# Designing an antibody Fv against 5-formyltetrahydrofolate cyclo-ligase

The target is 5-formyltetrahydrofolate cyclo-ligase from Actinomycetes: MTAESKAAWRARFRRGRAQMSLQARTEAAAALTAVLAESDLGETVAAYVPVGTEPGFVLDREVLLPVTPPEPGPLDWAWSGSLVPGPFGLLEPAGPRLGADAVSSASTVLLPALGCSRAGVRLGRGAGYYDRSLRPGPRLIAVVYDEELVDWLPSEPTDVPVHAAVTPAGLVAF

The starting Fv, with heavy (HC) and light (LC) chains each numbered sequentially: VH: QVQLQESGPGLVKPSETLSLTCSISGVFDDDLFWSWIRQSPGKGLEWIGYIYAGENTNYNPSLKSRLTISVDTSKNQFSLKITSVTAADTAVYYCASQSILDSPGSSYWGQGTPVTVSS VL: EIVLTQSPATLSVSPGGRASLSCRASQSVGIFLSWYQQKPGQAPRLVIYGTSNLHTDISPRFSGSRSGTDFNLTISRMQSGDFAVYFCQQVNSVPFTFGQGTKLEIK

The two are predicted to dock like this:
């Protein structure tokens, strides 16, 4: 069998997430929280607001969270705090917008992904917001469930590789 | 390419539940907002709600107490239920996909299915 | 809820002419406004998203613009297939409201 497409891999990971109970997701969130609490993430962390079946976790600190920009372009950023509905009703932080370049000051960026390979290929949901918004400098860590860290995934030259993955089982550096 | 097709009963009695299914040909992309919209002569186009990322729903507040939108990824389908219908729910119902970031090739609409609420 | 007011209700344009359709939002929607075309008996078809971005296979004769909460759709060199009803929709704030439509008809 030749290499499977990104679409085929996304469908596989989505099927796996659809089979996870709420209890299983809650247990995974607790495990991810524990792994991240023991990890050296540096002084400034950027993260995401989980949507749907995305892996959740709790960090005992303020983090940078993405904000949909008022004009086409890369994501804006704001410090975590109260969340309010943004475009399409997705939640984003209410506080002052810091600009698209604020993420370059982060030590670590925790990224949502459907899957991640041990070569650092991140398979996102497809929209590409993060690929347009990432900056050189921060350590990039994909957040996935245990079964979503695999040996190989298809990639394109424009994809931004990640330096590590975190799963409920642990942090794996590449 | 993605194709969408609505199915369900075209006639529903007042106080009963309107139930529609949207079948998706192609890959179910959960980075799209899988939406229901309806159109009537009196109200024009009205956004009903969406399901996003497999289970994140958002509903029109005017209908929220009566709505359920759900997805069955194993069947490549998503559905709409509106309980306690009245004549005001008579409309053509569309399922559609939408995207925030990038819409090229991501906006698909079904052909629409008329639903009449009548005794 | 954000009200989108489209004007005019009906616009008559000769083939080859230029049409300008207006959509005014009651509150800021940023760039998150789309334009749809609908012909009789058909579903709406996306023309413009994010204020000014052409959807796939839409002619560059269509263009969109914004000044504050005022949005415009412009169609140059009108062709027979362009005569339809046009709706704007905002997706900034729930509920994602539509305008009431502008009917673009042959003069």
């Amino acid at each position: 069998m030749t290499a499977e497409s990104k679409a085929a891999w996304r469908a596989r990971f989505r099927r796996g997430r659809a089979q996870m109970s709420l209890q299983a997701r809650t247990e995974a969130a607790a495990a991810l929280t524990a792994v991240l609490a023991e990890s050296d993430l540096g002084e400034t962390v950027a993260a995401y607001v989980p949507v749907g079946t995305e892996p959740g976790f709790v960090l005992d600190r303020e983090v940078l969270l993405p904000v949909t920009p008022p004009e086409p372009g890369p994501l804006d950023w704001a410090w975590s705090g109260s969340l309010v509905p943004g475009p399409f009703g997705l939640l984003e932080p209410a506080g002052p917008r810091l600009g698209a370049d604020a993420v370059s000051s982060a030590s670590t960026v925790l990224l949502p992904a459907l899957g991640c390979s041990r070569a650092g290929v991140r398979l996102g949901r497809g929209a590409g917001y993060y690929d347009r918004s990432l900056r050189p400098g921060p350590r990039l860590i994909a957040v996935v469930y245990d079964e979503e860290l695999v040996d190989w995934l298809p990639s394109e030259p424009t994809d931004v590789p990640v330096h590590a993955a975190v799963t409920p089982a642990g942090l794996v550096a590449f | 390419q993605v194709q969408l097709q609505e199915s369900g009963p075209g006639l529903v009695k007042p106080s009963e539940t309107l139930s529609l299914t949207c079948s998706i040909s192609g890959v179910f992309d959960d980075d799209l907002f899988w939406s229901w919209i309806r159109q009537s002569p009196g109200k024009g186009l009205e956004w009903i709600g969406y399901i996003y990322a497999g289970e994140n729903t958002n509903y029109n507040p005017s209908l929220k107490s009566r709505l359920t939108i759900s997805v069955d990824t194993s069947k490549n389908q998503f559905s709409l239920k509106i309980t306690s219908v009245t004549a005001a729910d008579t409309a053509v119902y569309y399922c559609a996909s939408q995207s925030i970031l990038d819409s090229p090739g991501s906006s698909y609409w079904g052909q629409g299915t008329p639903v009449t609420v009548s005794s | 809820e954000i009200v989108l007011t489209q004007s005019p209700a009906t616009l008559s344009v000769s083939p080859g002419g230029r049409a300008s359709l207006s959509c005014r939002a009651s509150q800021s929607v940023g760039i998150f406004l789309s334009w749809y075309q609908q012909k009789p008996g058909q579903a709406p078809r996306l023309v413009i998203y994010g204020t000014s971005n052409l959807h796939t296979d839409i002619s560059p004769r269509f263009s969109g613009s914004r000044s504050g909460t005022d949005f415009n759709l412009t169609i140059s060199r009108m062709q027979s297939g362009d005569f339809a009803v046009y709706f704007c929709q905002q997706v900034n704030s729930v509920p994602f409201t539509f305008g009431q439509g502008t009917k673009l008809e042959i003069k």

All structures and binding effects described here are computed by a model, not measured in a laboratory.

## CDR-H1, CDR-H2 and CDR-L3

Q: What does HC F28I do in CDR-H1?

A: Predicted binding is essentially unchanged. Neither side chain keeps a steady contact with the target, and the starting design remains the baseline.

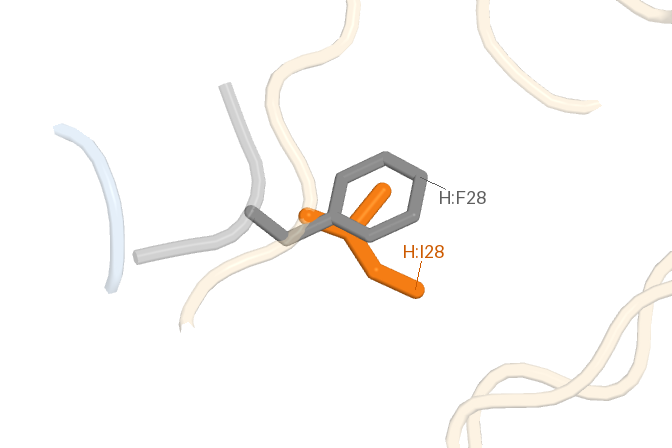
HC F28I, with the old side chain gray and the new one orange; target residues, blue in close-ups, are too distant to appear here. The close-ups each come from a single predicted structure, whose polar contacts are dashed; the text follows the consensus of the predictions, so the two can differ.

Q: How does HC E55D/LC F96Y, in CDR-H2 and CDR-L3, fare?

A: Computed binding goes down. The shorter HC D55 rests against target T53 but gives up a salt bridge to target R25, and HC D29 loses its bridge to target R14. These losses may outweigh new hydrogen bonds from LC Y96 to the backbone of target F88 and G89.

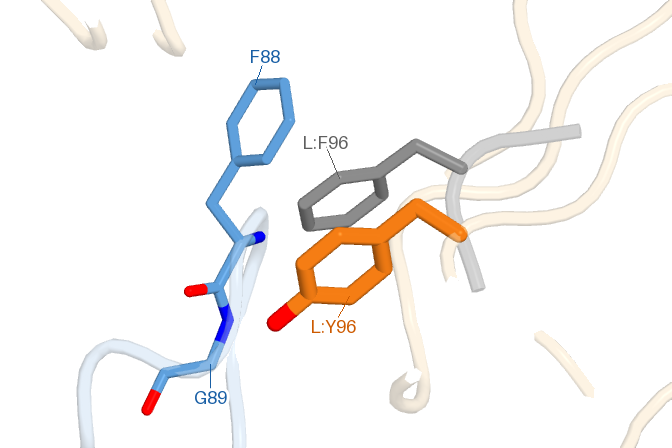
LC F96Y beside target F88 and G89.

Q: What happens with HC Y52A/N58D, both in CDR-H2?

A: Predicted binding is far weaker, and the model cannot place this mutant reliably. In the baseline, HC Y52 lies against target V51 and L90 and hydrogen-bonds to target R125, while HC N58 only grazes the surface. Losing the tyrosine is the likelier cause, though neither swap is tested alone.

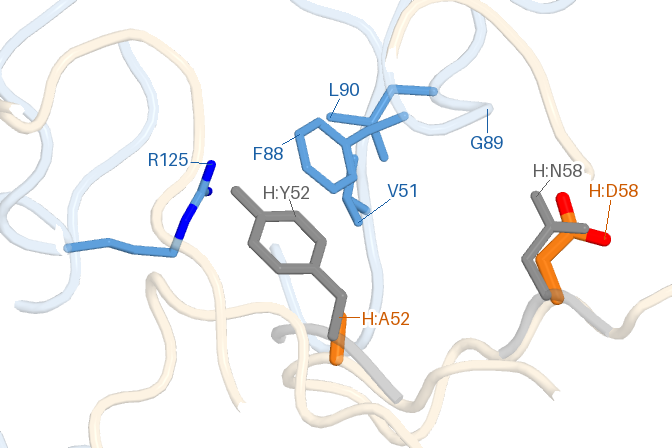
HC Y52A/N58D laid onto the baseline pose, with target V51, F88, L90 and R125.

Q: And if CDR-L3 grows bulkier through LC V94L/F96W?

A: Predicted affinity holds steady. LC L94 meets target G89 more fully, and tryptophan takes over phenylalanine's contact with target F88. The extra bulk seems tolerated, but the baseline stays.

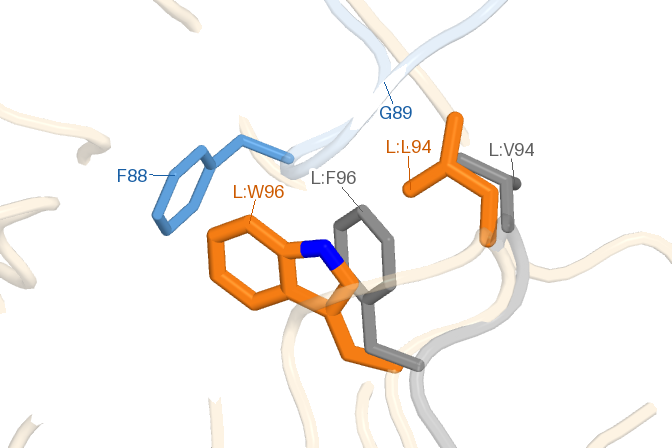
LC V94L/F96W near target F88 and G89.

## CDR-H3 and the surrounding loops

Q: Does HC F28Y/I100L, in CDR-H1 and CDR-H3, make a difference?

A: Computed binding stays about level. HC Y28 now reaches target R14, with a backbone hydrogen bond, and HC L100 adds target T68 and P87 to isoleucine's contact with target F88. The contacts do not explain why these additions bring no gain.

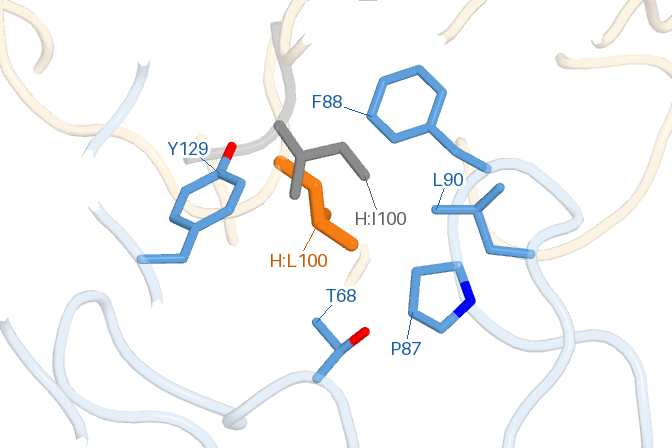
HC I100L among target T68, P87, F88, L90 and Y129.

Q: What follows from HC D31L/LC V91I, in CDR-H1 and CDR-L3?

A: This pair is predicted to impair binding. Leucine still touches target R125 but cannot form aspartate's salt bridge, and HC Y52 loses its hydrogen bond to that arginine. LC I91 keeps valine's packing and backbone hydrogen bond with target F88. A nonpolar group beside a charge may be costly, though the LC swap could also contribute.

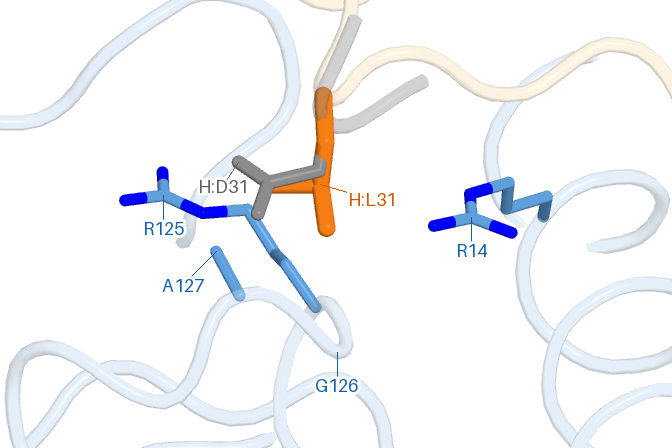
HC D31L with target R14, R125, G126 and A127.

Q: What about HC Y50P/LC N92V, in CDR-H2 and CDR-L3?

A: Predicted affinity decreases. Proline loses tyrosine's packing on target F88 and its hydrogen bond to that residue's backbone, while LC position 92 stays peripheral. The pose shifts, and HC Y52 lets go of target V51, L90 and R125, which suggests a disturbed CDR-H2.

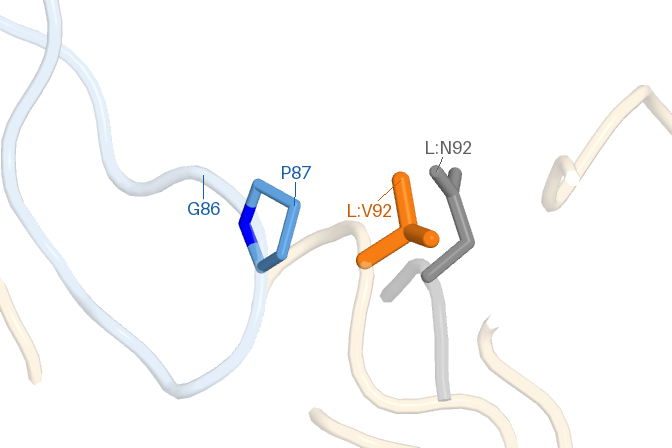
LC N92V next to target G86 and P87.

Q: How does the single CDR-H3 swap HC I100M compare with the baseline?

A: Predicted binding is much the same. Methionine leans on target Y129 where isoleucine meets target F88, apparently an even trade between aromatic partners.

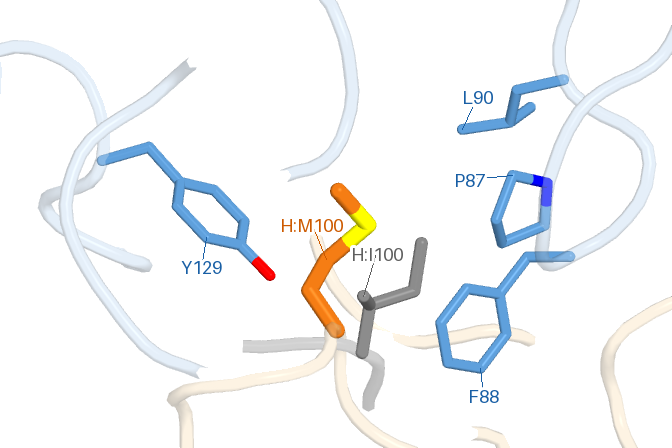
HC I100M with target P87, F88, L90 and Y129.

Q: What comes of changing both CDR3 loops with HC L101P/LC F96R?

A: Computed binding goes down. HC position 101 moves from target Y129 to target F88, while LC R96 only brushes the ring that LC F96 sits against. A charge probably suits this nonpolar spot poorly, although proline may also constrain CDR-H3.

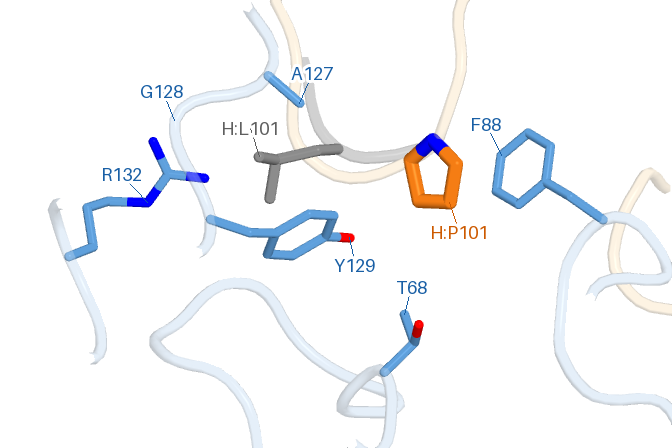
HC L101P with target T68, F88, Y129 and R132.

Q: What do the glutamines of HC D31Q/L101Q do?

A: They leave predicted affinity about where it is. HC Q31 stays against target R125 without the salt bridge, and HC Q101 touches target F88 as well as Y129. Alongside the HC D31L mutant, this hints that polarity at HC position 31 matters more than charge.

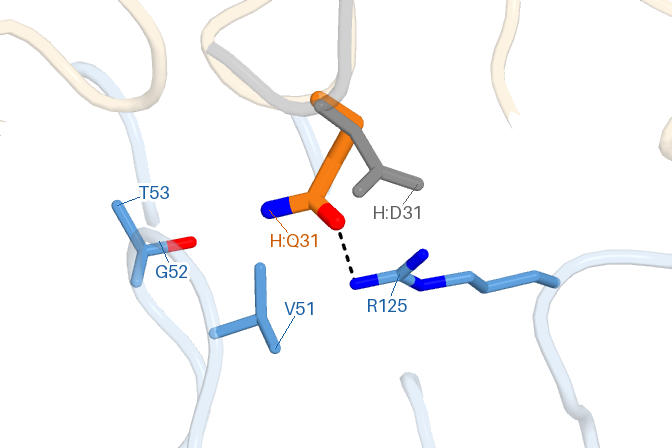
HC D31Q near target V51, T53 and R125, with the old binder laid onto the new pose.

Q: Where does HC I100D/LC V91T, again in both CDR3 loops, lead?

A: Predicted binding is stronger, and this mutant becomes the baseline. Both positions still contact target F88, and LC T91 preserves the backbone hydrogen bond. Nearby, HC D102 now lies against target Y129 and hydrogen-bonds to its backbone. The polar pair may help CDR-H3 settle, but neither swap can take sole credit.

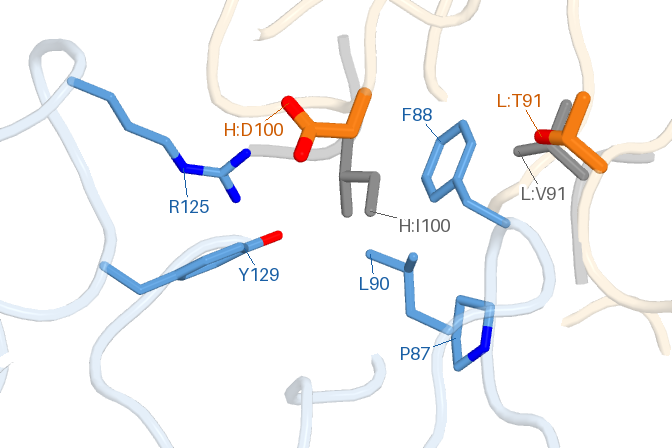
HC I100D/LC V91T with target P87, F88, R125 and Y129.

## The loops facing target T53, F88 and R14

Q: On this baseline, what is the effect of HC A53G/L101R, in CDR-H2 and CDR-H3?

A: Computed binding hardly moves, so the pair is not kept. Glycine gives up alanine's packing on target V51 and G52 and its backbone hydrogen bond with target T53. Arginine, replacing a loosely engaged leucine, hydrogen-bonds to target T68 and lies along target F88 and Y129. Loss and gain may cancel.

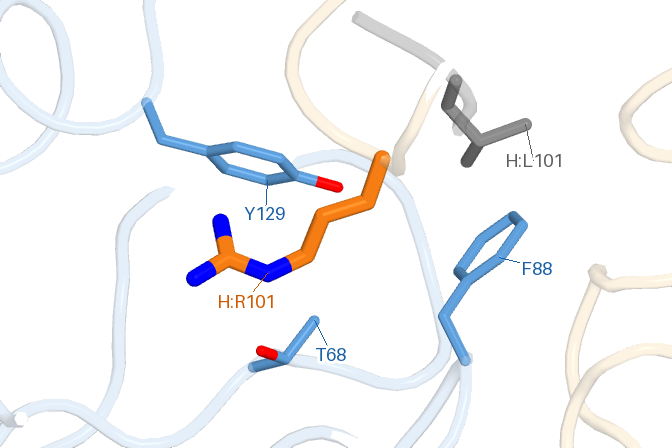
HC L101R with target T68, F88 and Y129, the old binder overlaid on the new pose.

Q: What if the pairing is HC A53G/LC N92Y?

A: There is no clear change in predicted affinity, and the baseline stands. Glycine again loosens the contact around target G52 and T53. LC Y92 settles against target P87, which asparagine only skims, perhaps making up the difference.

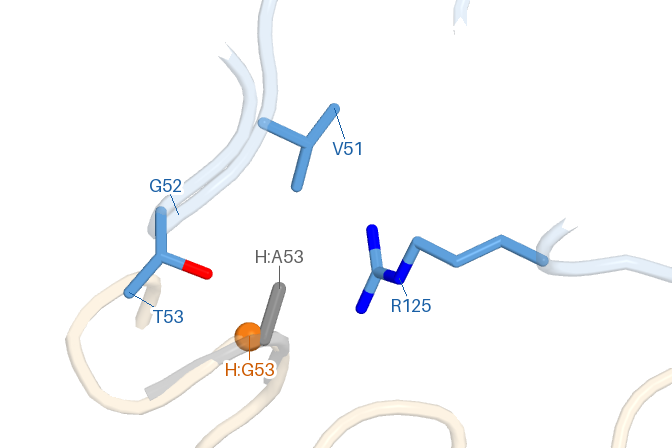
HC A53G beside target V51, G52, T53 and R125.

Q: What does HC D30G do by itself in CDR-H1?

A: It is predicted to improve binding and joins the baseline. The swap removes a salt bridge to target R14, and HC Y52 loses its hydrogen bond to target R125. However, HC D29 gains contact with target A7, and HC N56 hydrogen-bonds to the backbone of target G52. Glycine's flexibility may let the loops seat better.

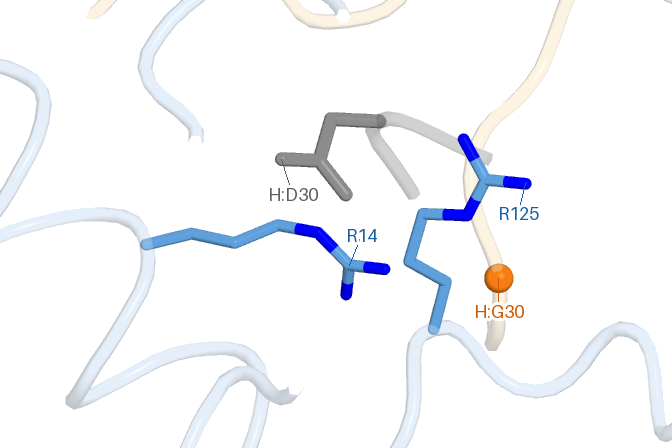
HC D30G near target R14 and R125, with the old binder laid onto the new pose.

Q: How does HC Y50S play out in CDR-H2?

A: Predicted binding is weaker, so tyrosine stays. Serine is presumably too short to reach the backbone of target F88, and that hydrogen bond disappears, as it does with proline. HC D102 also loses its salt bridge to target R132. HC Y52 regains its bond to target R125, evidently without compensating.

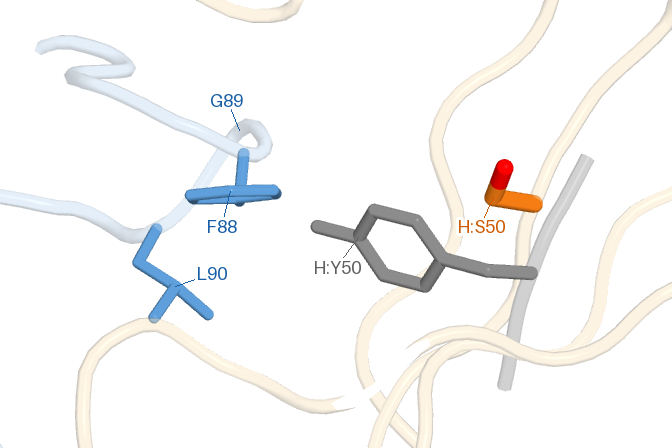
HC Y50S with target F88, G89 and L90.

Q: What does HC A53G/L101R do with HC G30 in place?

A: Predicted affinity increases, and both swaps are kept. In this baseline HC A53 makes only glancing contacts, so there is little to lose, and glycine adds a backbone hydrogen bond to target R25. HC R101 retains leucine's contact with target F88, hydrogen-bonds to target T68 and now forms a salt bridge with target E92. HC D31 also gains hydrogen bonds to target T53. Since the same pair is neutral without HC D30G, its value appears to depend on that swap.

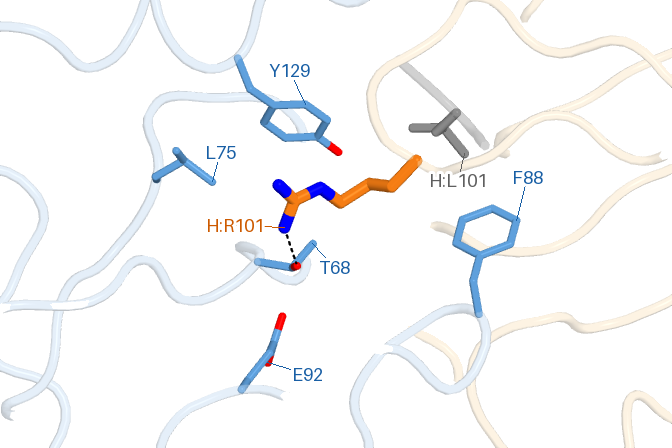
HC L101R with target T68, F88, E92 and Y129, the old binder overlaid on the new pose.

## The whole interface

The best design carries HC D30G/A53G/I100D/L101R and LC V91T. Its predicted binding is far stronger than the starting design's, and its interface is modelled with confidence.

Final sequence: VH: QVQLQESGPGLVKPSETLSLTCSISGVFDGDLFWSWIRQSPGKGLEWIGYIYGGENTNYNPSLKSRLTISVDTSKNQFSLKITSVTAADTAVYYCASQSDRDSPGSSYWGQGTPVTVSS VL: EIVLTQSPATLSVSPGGRASLSCRASQSVGIFLSWYQQKPGQAPRLVIYGTSNLHTDISPRFSGSRSGTDFNLTISRMQSGDFAVYFCQQTNSVPFTFGQGTKLEIK

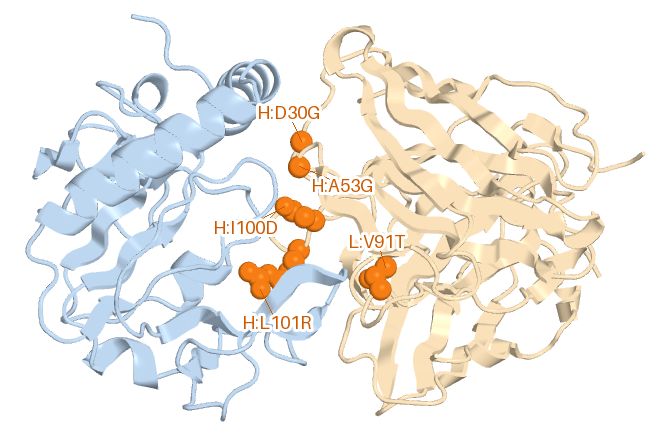
The final complex, with the target pale blue, the binder pale orange and side chains that differ from the start as orange spheres.

The predictions favor an aromatic surround for target F88 and L90, supplied by HC F33 and Y52 and LC F32 and F96. The backbone of target F88 takes hydrogen bonds from HC Y50 and the main chain of LC T91.

Around this core, they favor complementary charges: HC D29, D31, D100 and D102 facing target R14 or R125, HC R101 facing target E92, and LC R66 facing target E71. Not every salt bridge is worth keeping, since glycine does better than aspartate at HC position 30. Glycine at HC position 53, paired with HC R101, pays off only after that change.

The predictions argue against small replacements for HC Y50. Less certainly, because the evidence comes from paired swaps, they also disfavor removing the ring of HC Y52, shortening HC E55, or placing a nonpolar residue at HC position 31 or a charge at LC position 96.